The target is the bacterial ATP-dependent Clp protease adapter protein ClpS: MAVETIQRPATSTVRKPAPRYRVLLHNDDFNSMEHVVESLLKVVPSLTTPQAVDIMMQAHTSGVAVVIICALEHAEFYCEGLQSKGLTSSIEPEE

The starting binder is an antibody Fv: VH: QVQLQQSGPRLVRPSQTLSLTCAISGDSVSNRDAKWSWIRQSPSRGLEWLGRTYYHTSWDNDYAVSVKSRITVNPDTSRNQFTLQLNSVTPEDTALYYCARSYSPWEVGSSGFDYWGQGTLVTVSS VL: QSALTQPASVSGSPGQSITISCTGTSSVGINAIFLSWYQQHPDKAPKVLLYEVSKRASGVSSRFSGSKSGNTASLTISGLQAEDQADYHCSSLGNGASIVFGGGTKLTVL

The two are predicted to dock like this:
Amino acid sequence: MAVETIQRPATSTVRKPAPRYRVLLHNDDFNSMEHVVESLLKVVPSLTTPQAVDIMMQAHTSGVAVVIICALEHAEFYCEGLQSKGLTSSIEPEE
Amino acid sequence: QVQLQQSGPRLVRPSQTLSLTCAISGDSVSNRDAKWSWIRQSPSRGLEWLGRTYYHTSWDNDYAVSVKSRITVNPDTSRNQFTLQLNSVTPEDTALYYCARSYSPWEVGSSGFDYWGQGTLVTVSS
Amino acid sequence: QSALTQPASVSGSPGQSITISCTGTSSVGINAIFLSWYQQHPDKAPKVLLYEVSKRASGVSSRFSGSKSGNTASLTISGLQAEDQADYHCSSLGNGASIVFGGGTKLTVL
């Protein structure tokens, strides 16, 4: 009686990179373009002025824009920060 | 018509706090479409934005990095004014100080600084 | 050094047109929403001339016009007059929601 044990390469399938999340900005009817851009720059300091303007314009024209892609805890922090400025923000998994 | 009237001392000694007041008429310091700034001007640095206060969903401030550790800009809704406090001044803080409004109503871009106070020359000297 | 670069001085004769430039950096870009121009006569507060690149503030003569190309904004004064002799400043939004002024340009009318 021959018994063969097959080991799966479990480590490669178990050790995924930490999931990433999109921080979204949604268009709204309550905020000036100036306030949106200034809030983006204050809450997400890694953004440059041209990037913040592009994000605002994309939200305005397409209804939604991706602000940044990051780990869950940072995405929650940014989303809450944008909401504290009166902006409409949400997060979603990148995948 | 919006008018900004400045007041405060013109001579301040080194290490003391510079305090200026900007009284507003024709608008409210709590107008959510407006932001209330202090700007100074000197021969060596030209026009230099220092910071601002504004009310949108709550009161908030933005400060220039160069002065962030020393500056406070506060609204006073009961007197419809806002103030500048700049701590630990040196002779390099000698400048002509202005208060100014910027205005951005919903879905309109920035008007720039559309109203300015008359200016206050502050000298920091012993 | 200001993040917005202006020439230190420009000059022109009455009736001519002159142009004053304002150039940003990769991080402090010139954009339509935040670009404004100010005229300042001696011993007076600055006065807004243009906002959003090319929109004239109330009471500003049509001799003042603005444009933008890439990361450079331009103020053009046509039909130059003696009273146009003043300092001119540009301003835009900088990093961290700060406001930035150019170094200023002294216009001399000869």

Residues are numbered sequentially along each chain, not by an antibody convention. All structures and binding outcomes here are computed, not measured.

The site centres on a target loop, D29 to S32, and the helix that follows it. Heavy-chain K35 and R52 form salt bridges with target E38, while heavy-chain D60 and D62 pair with target K85 and K42, respectively. Heavy-chain W106 lies against the loop, and light-chain I33, F34 and L93 cover the helix between target M33 and L41. This starting design is the current lead until a candidate outperforms it.

## Candidate 1

Light-chain S26G, in CDR-L1, is predicted to leave the binder about as potent as the current lead. The serine only grazes target P50, and the glycine makes no lasting contact, so there seems to be little to lose. The swap is not kept.

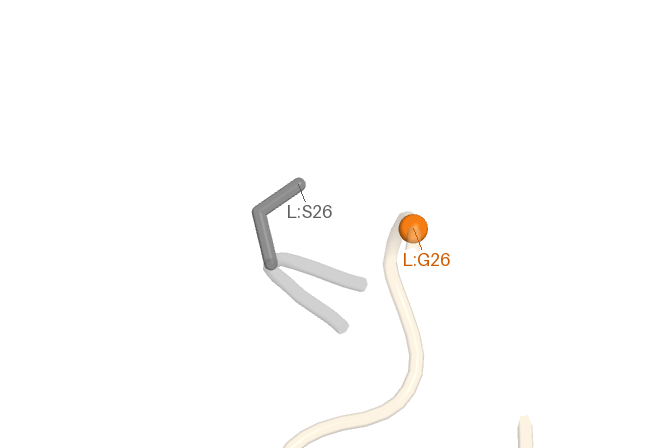
Light-chain S26G, with the old binder laid onto the new pose, the old side chain gray and the new orange; target residues, blue in close-ups, are too distant to be drawn. These views use one predicted model apiece and draw its polar contacts as dashes; only those that persist from model to model count as bonds in the text.

## Candidate 2

For light-chain L93K and G96A, both in CDR-L3, the predicted binding verdict is neutral. L93 rests against target V37, E38 and L41, whereas K93 lies against target E38 and T49 and forms a salt bridge with E38. A96 loses the glycine's faint contact with target L41, and the light-chain G94 backbone gains a hydrogen bond to target T49. Polar gains may offset lost hydrophobic packing. Neither swap is kept.

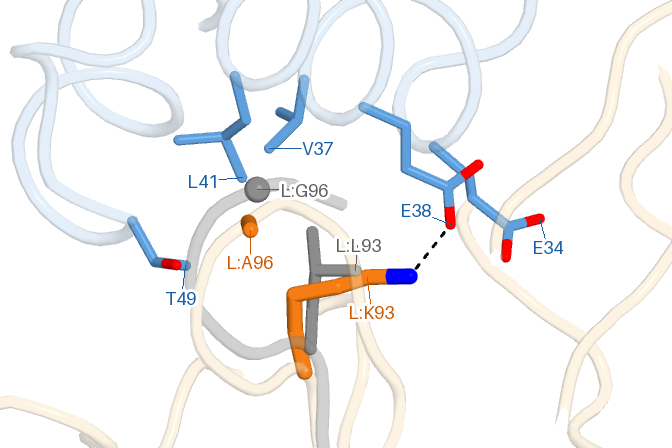
Light-chain L93K and G96A with target E34, V37, E38, L41 and T49.

## Candidate 3

With heavy-chain V108S and light-chain G96Y, the binder is expected to bind much as before. In CDR-H3, V108 skims target S32 and M33, while S108 makes a backbone-to-backbone hydrogen bond with M33. Light-chain Y96, despite its size, finds no steady partner in place of the glycine's brush with target L41. The extra bond brings no evident net gain, and the current lead stands.

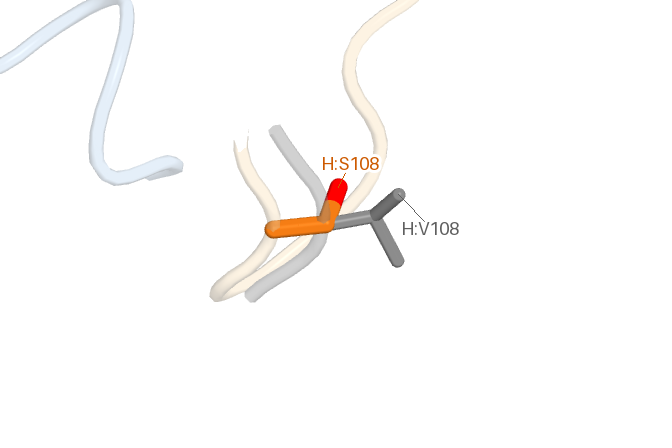
Heavy-chain V108S, with no target residue near enough to be drawn.

## Candidate 4

Light-chain S27G likely leaves complex formation unaffected, according to the prediction. This CDR-L1 serine sits at the fringe of target T48, T49 and P50, and glycine gives up those marginal contacts. Like its neighbour at position 26, it appears to contribute little. The swap is set aside.

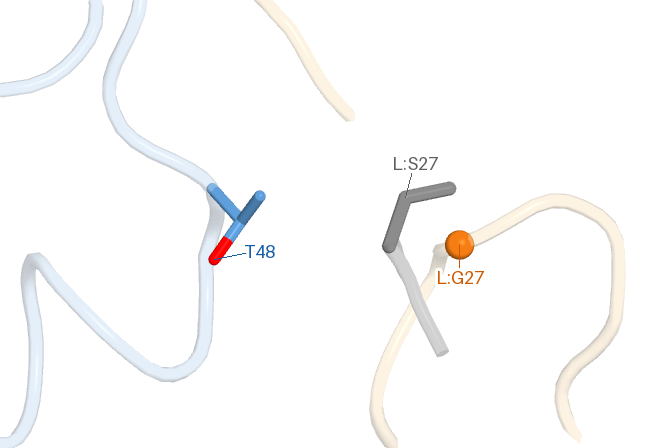
Light-chain S27G beside target T48.

## Candidate 5

Heavy-chain P105S is modelled as a probable improvement in binding. Proline and serine alike only brush target S32, and the contact changes come next door in CDR-H3. Heavy-chain W106 gains packing against target H60, while losing its packing against target F30 and its hydrogen bond to the target D29 backbone. Removing proline's backbone constraint may let the loop settle differently, though the contacts alone do not explain the gain. This candidate becomes the current lead.

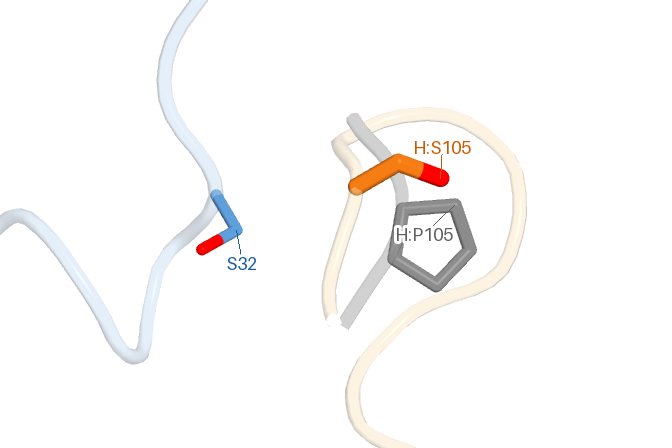
Heavy-chain P105S beside target S32.

## Candidate 6

Heavy-chain R52P is predicted to render the binder less potent than the current lead. The CDR-H2 arginine forms a salt bridge with target E38, whereas proline has no stable contact. Hydrogen bonds from heavy-chain K35 to target H35 and from heavy-chain S110 to target E34 also disappear. The lost charge pair is a plausible cause, and proline may distort the backbone too. R52 stays.

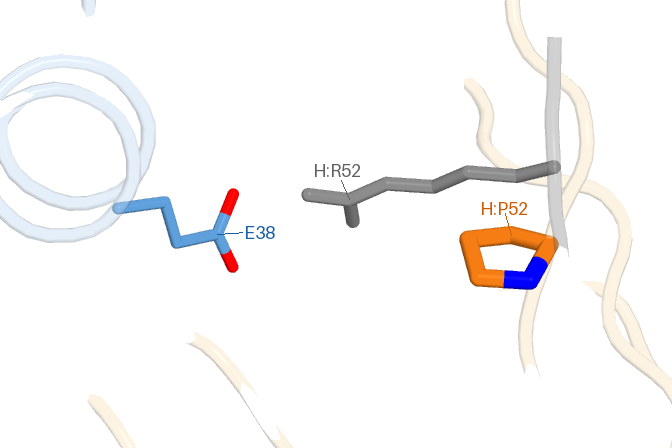
Heavy-chain R52P beside target E38.

## Candidate 7

For light-chain I99W, the computed verdict on binding is neutral. The CDR-L3 isoleucine has no steady hold on the target, but the larger tryptophan reaches target E34 and hydrogen-bonds to E38. Light-chain N95 gains a hydrogen bond to the target T49 backbone, while light-chain F34 loses its packing against target E38. The new ring may partly replace a neighbour's contribution. The swap is not carried forward.

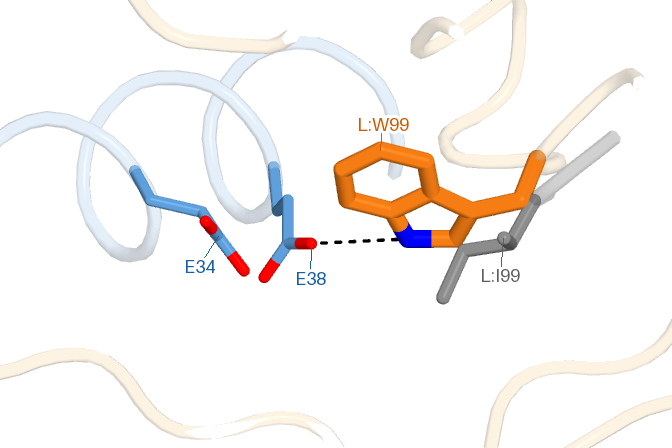
Light-chain I99W with target E34 and E38.

## Candidate 8

With heavy-chain R52N and N61H, both in CDR-H2, the binder is expected to bind less avidly. The short, neutral N52 loses the salt bridge to target E38, while position 61 keeps its backbone hydrogen bond to target K42. Heavy-chain K35 also loses its bond to target H35, and light-chain F34 its packing against target E38. The two swaps are not separated here, but the agreement with R52P points to the missing arginine. Both are dropped.

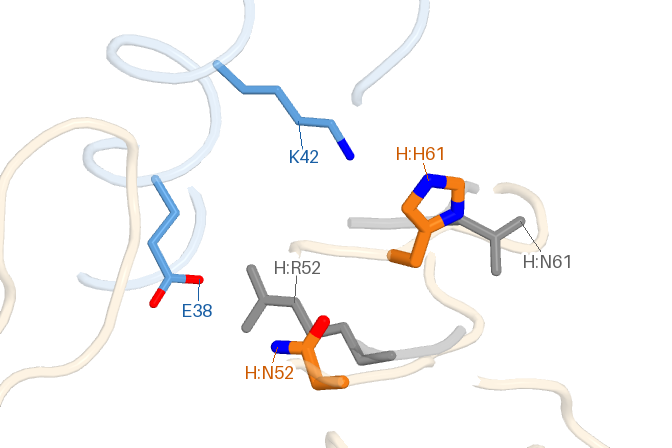
Heavy-chain R52N and N61H with target E38 and K42.

## Candidate 9

Heavy-chain S105R is predicted to leave complex formation about the same. Arginine, like serine and proline before it, only grazes target S32. That two such different side chains fare alike suggests that the earlier gain comes from removing proline more than from anything particular to serine. The current lead keeps S105.

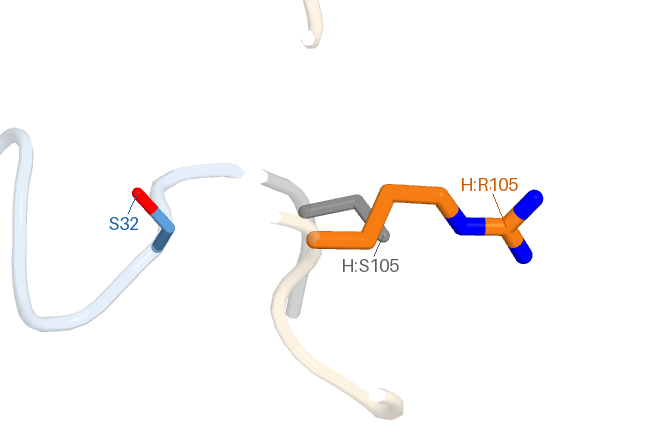
Heavy-chain S105R beside target S32.

## Candidate 10

Heavy-chain S58M is modelled as a probably neutral change. Both serine and methionine make only glancing contact with target S84, so the longer, more hydrophobic side chain finds little to cover from this CDR-H2 position. Light-chain N31 gains packing against target T49, without evident benefit. The swap is not kept.

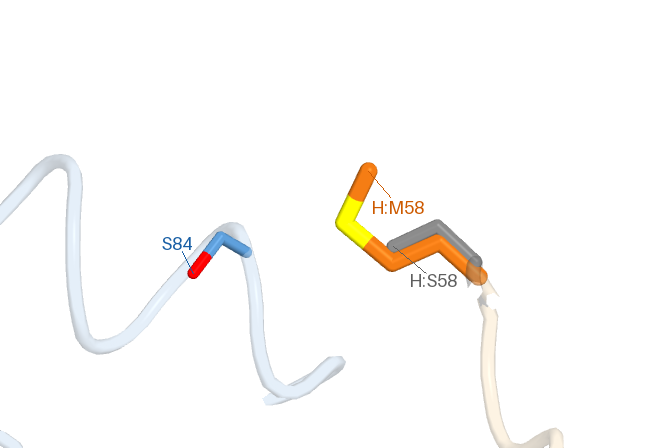
Heavy-chain S58M beside target S84.

## Candidate 11

Heavy-chain S58R and W106P together are predicted to render the binder more potent than the current lead. W106 lies against target M33 and H60, whereas the compact P106 fits against the target loop at F30, N31 and S32. Heavy-chain S110 now packs against target E34 and hydrogen-bonds to it through the backbone instead of the side chain.

R58 trades a slight contact with target S84 for a place near the like-charged target K85, and light-chain E52 comes near target E34. Both pairings would normally repel, so a better CDR-H3 fit is a plausible explanation, but neither swap is tested alone. Both enter the current lead.

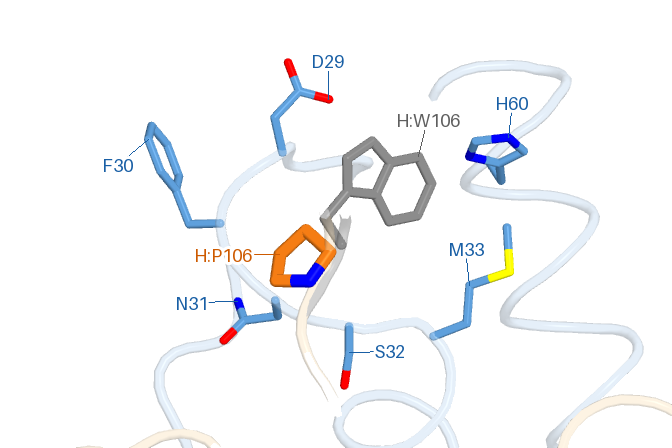
Heavy-chain W106P with target D29, F30, N31, S32, M33 and H60.

## Candidate 12

For heavy-chain K35Y, the predicted binding verdict is unfavorable. The CDR-H1 lysine forms a salt bridge with target E38, and tyrosine offers a hydrogen bond to target H35 in its place. As at heavy-chain position 52, a neutral residue seems a poor substitute for a positive charge beside this glutamate. K35 stays.

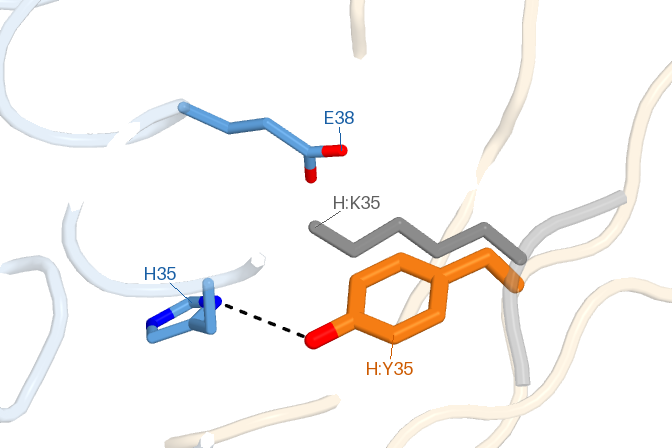
Heavy-chain K35Y with target H35 and E38.

## Candidate 13

With heavy-chain Y54H and light-chain F34Y, the binder is expected to hold the target less tightly. In CDR-H2, histidine loses the tyrosine's hydrogen bond to target K85. In CDR-L1, Y34 keeps the phenylalanine's packing against target E34, V37 and E38, and adds hydrogen bonds to E38 and the E34 backbone.

Among other shifts, heavy-chain S104 gains a hydrogen bond to target E34, and light-chain L93 loses its packing against target E38. The lost bond to K85, or the cost of burying a hydroxyl, may outweigh the gains, but the pair leaves this unresolved. Neither swap is kept.

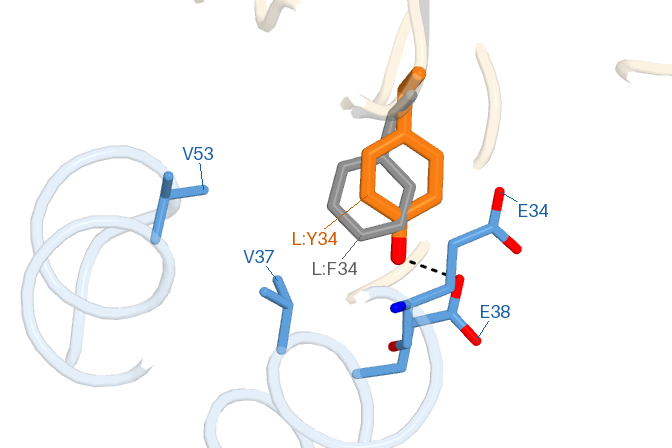
Light-chain F34Y with target E34, V37, E38 and V53.

## Candidate 14

Heavy-chain N61D and S110V likely disfavor complex formation, according to the prediction. Position 61 retains its backbone hydrogen bond to target K42. V110 still rests against target E34 but lacks the serine's backbone hydrogen bond to it, although heavy-chain S104 gains a bond to that glutamate. A branched, nonpolar side chain may suit this charged spot poorly, but an effect of D61 cannot be excluded. The current lead stands.

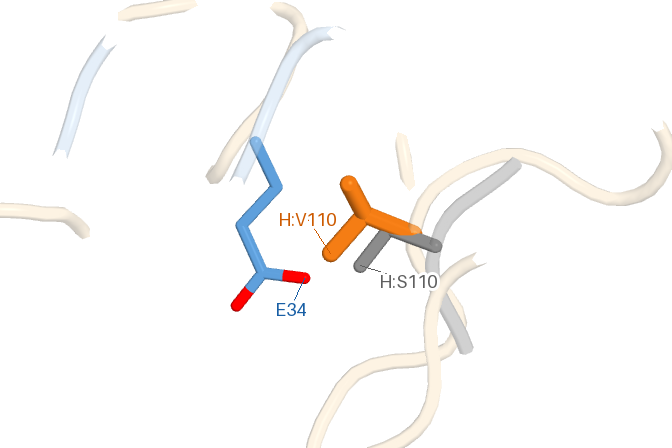
Heavy-chain S110V beside target E34.

## Candidate 15

Heavy-chain P106Q with light-chain N31S is modelled as probably a worse binder. Glutamine packs only against target D29, where proline covers target F30, N31 and S32. In CDR-L1, the shorter serine scarcely reaches target V53, against which the asparagine rests. Both positions lose packing, so either could account for the decline. Both swaps are dropped.

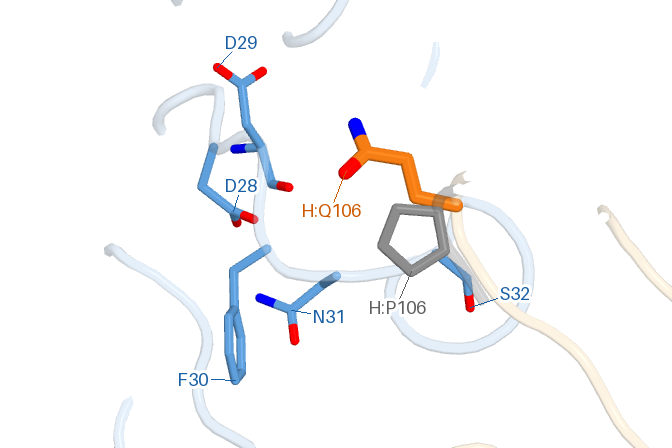
Heavy-chain P106Q with target D28, D29, F30, N31 and S32.

## Candidate 16

Light-chain G29E and N31E are predicted to render the binder more potent than the current lead. G29 has no steady contact, whereas E29 lies against target P50, and E31 preserves the asparagine's packing against target V53. Neither glutamate forms a salt bridge, so their methylene groups may be helping CDR-L1 cover this nonpolar helical patch. The gain belongs to the pair, and both enter the current lead.

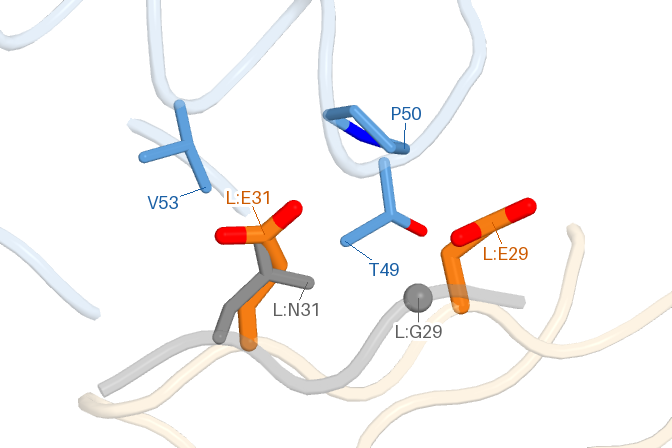
Light-chain G29E and N31E with target T49, P50 and V53.

## Candidate 17

For light-chain V28D and E31D, the computed verdict on binding is unfavorable. Position 28 has no lasting target contact as either residue, and D31 still packs against target V53, so the contacts do not explain the result. Aspartate's shorter reach, or a charge replacing a valine that might support CDR-L1, could matter. Neither swap is kept.

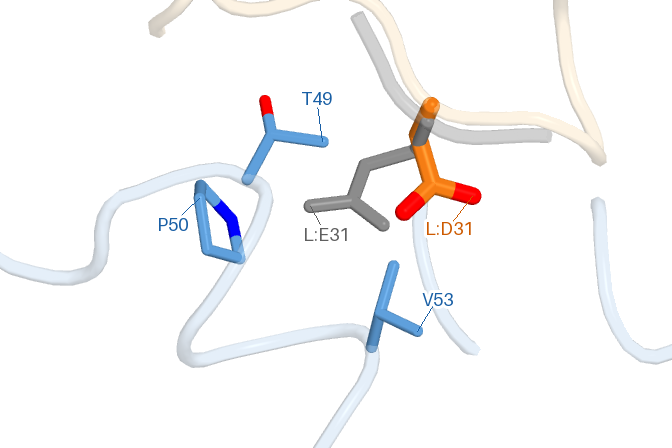
Light-chain E31D with target T49, P50 and V53.

## Candidate 18

With heavy-chain D60E and S104H, the binder is expected to bind less avidly. E60 keeps the salt bridge to target K85 and adds packing, but heavy-chain Y54 loses its hydrogen bond to that lysine. S104 hydrogen-bonds to target S32 and packs against target E34, whereas H104 only skims both. Either larger side chain may disturb a close polar fit. Both swaps are set aside.

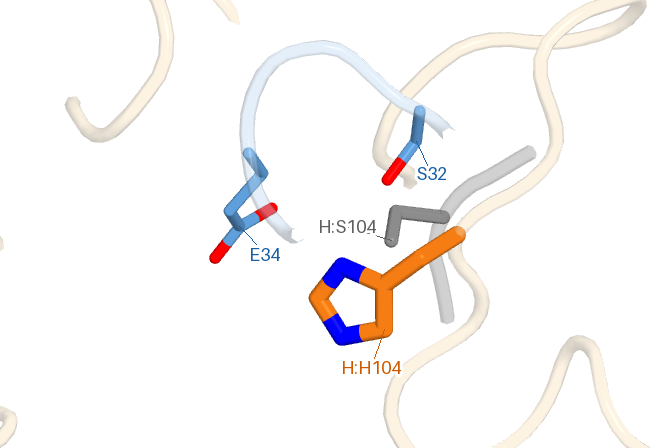
Heavy-chain S104H with target S32 and E34.

## What the target wants

The best design overall is candidate 16, which is predicted to bind far better than the start. It carries heavy-chain S58R, P105S and W106P, and light-chain G29E and N31E.

Its sequence is: VH: QVQLQQSGPRLVRPSQTLSLTCAISGDSVSNRDAKWSWIRQSPSRGLEWLGRTYYHTRWDNDYAVSVKSRITVNPDTSRNQFTLQLNSVTPEDTALYYCARSYSSPEVGSSGFDYWGQGTLVTVSS VL: QSALTQPASVSGSPGQSITISCTGTSSVEIEAIFLSWYQQHPDKAPKVLLYEVSKRASGVSSRFSGSKSGNTASLTISGLQAEDQADYHCSSLGNGASIVFGGGTKLTVL

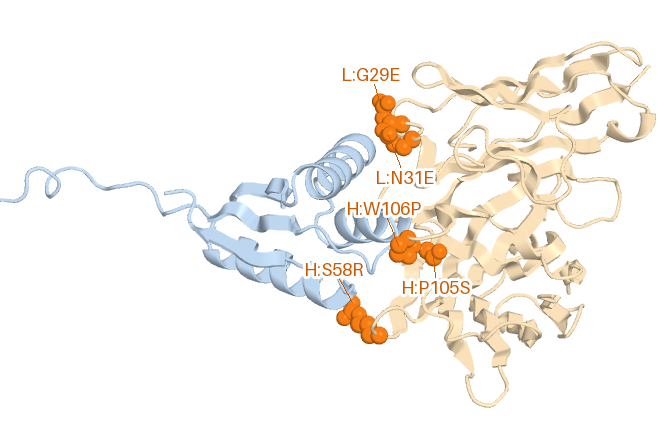
The whole final complex, with the target pale blue, the binder pale orange and the side chains that differ from the start as orange spheres.

The predictions favor positive charges around target E38, supplied by heavy-chain K35 and R52. The best design also meets target K85 with heavy-chain D60 and Y54, and target K42 with heavy-chain D62. Light-chain I33 and F34 give the helix a hydrophobic cover.

In CDR-H3, the favored designs have small polar serines at 104 and 110, beside target S32 and E34, a residue other than proline at 105, and proline at 106 against the target loop. In CDR-L1, they have glutamates at 29 and 31, long enough to lie against target P50 and V53. Except at position 105, these loop preferences rest on paired swaps.

The predictions argue against removing either positive partner of target E38 and, less firmly, against enlarging heavy-chain S104 or S110 or shortening light-chain residue 31. Fringe positions such as light-chain 26, 27 and 96 tolerate the swaps tried, and an added hydrogen bond is no guarantee of better predicted binding.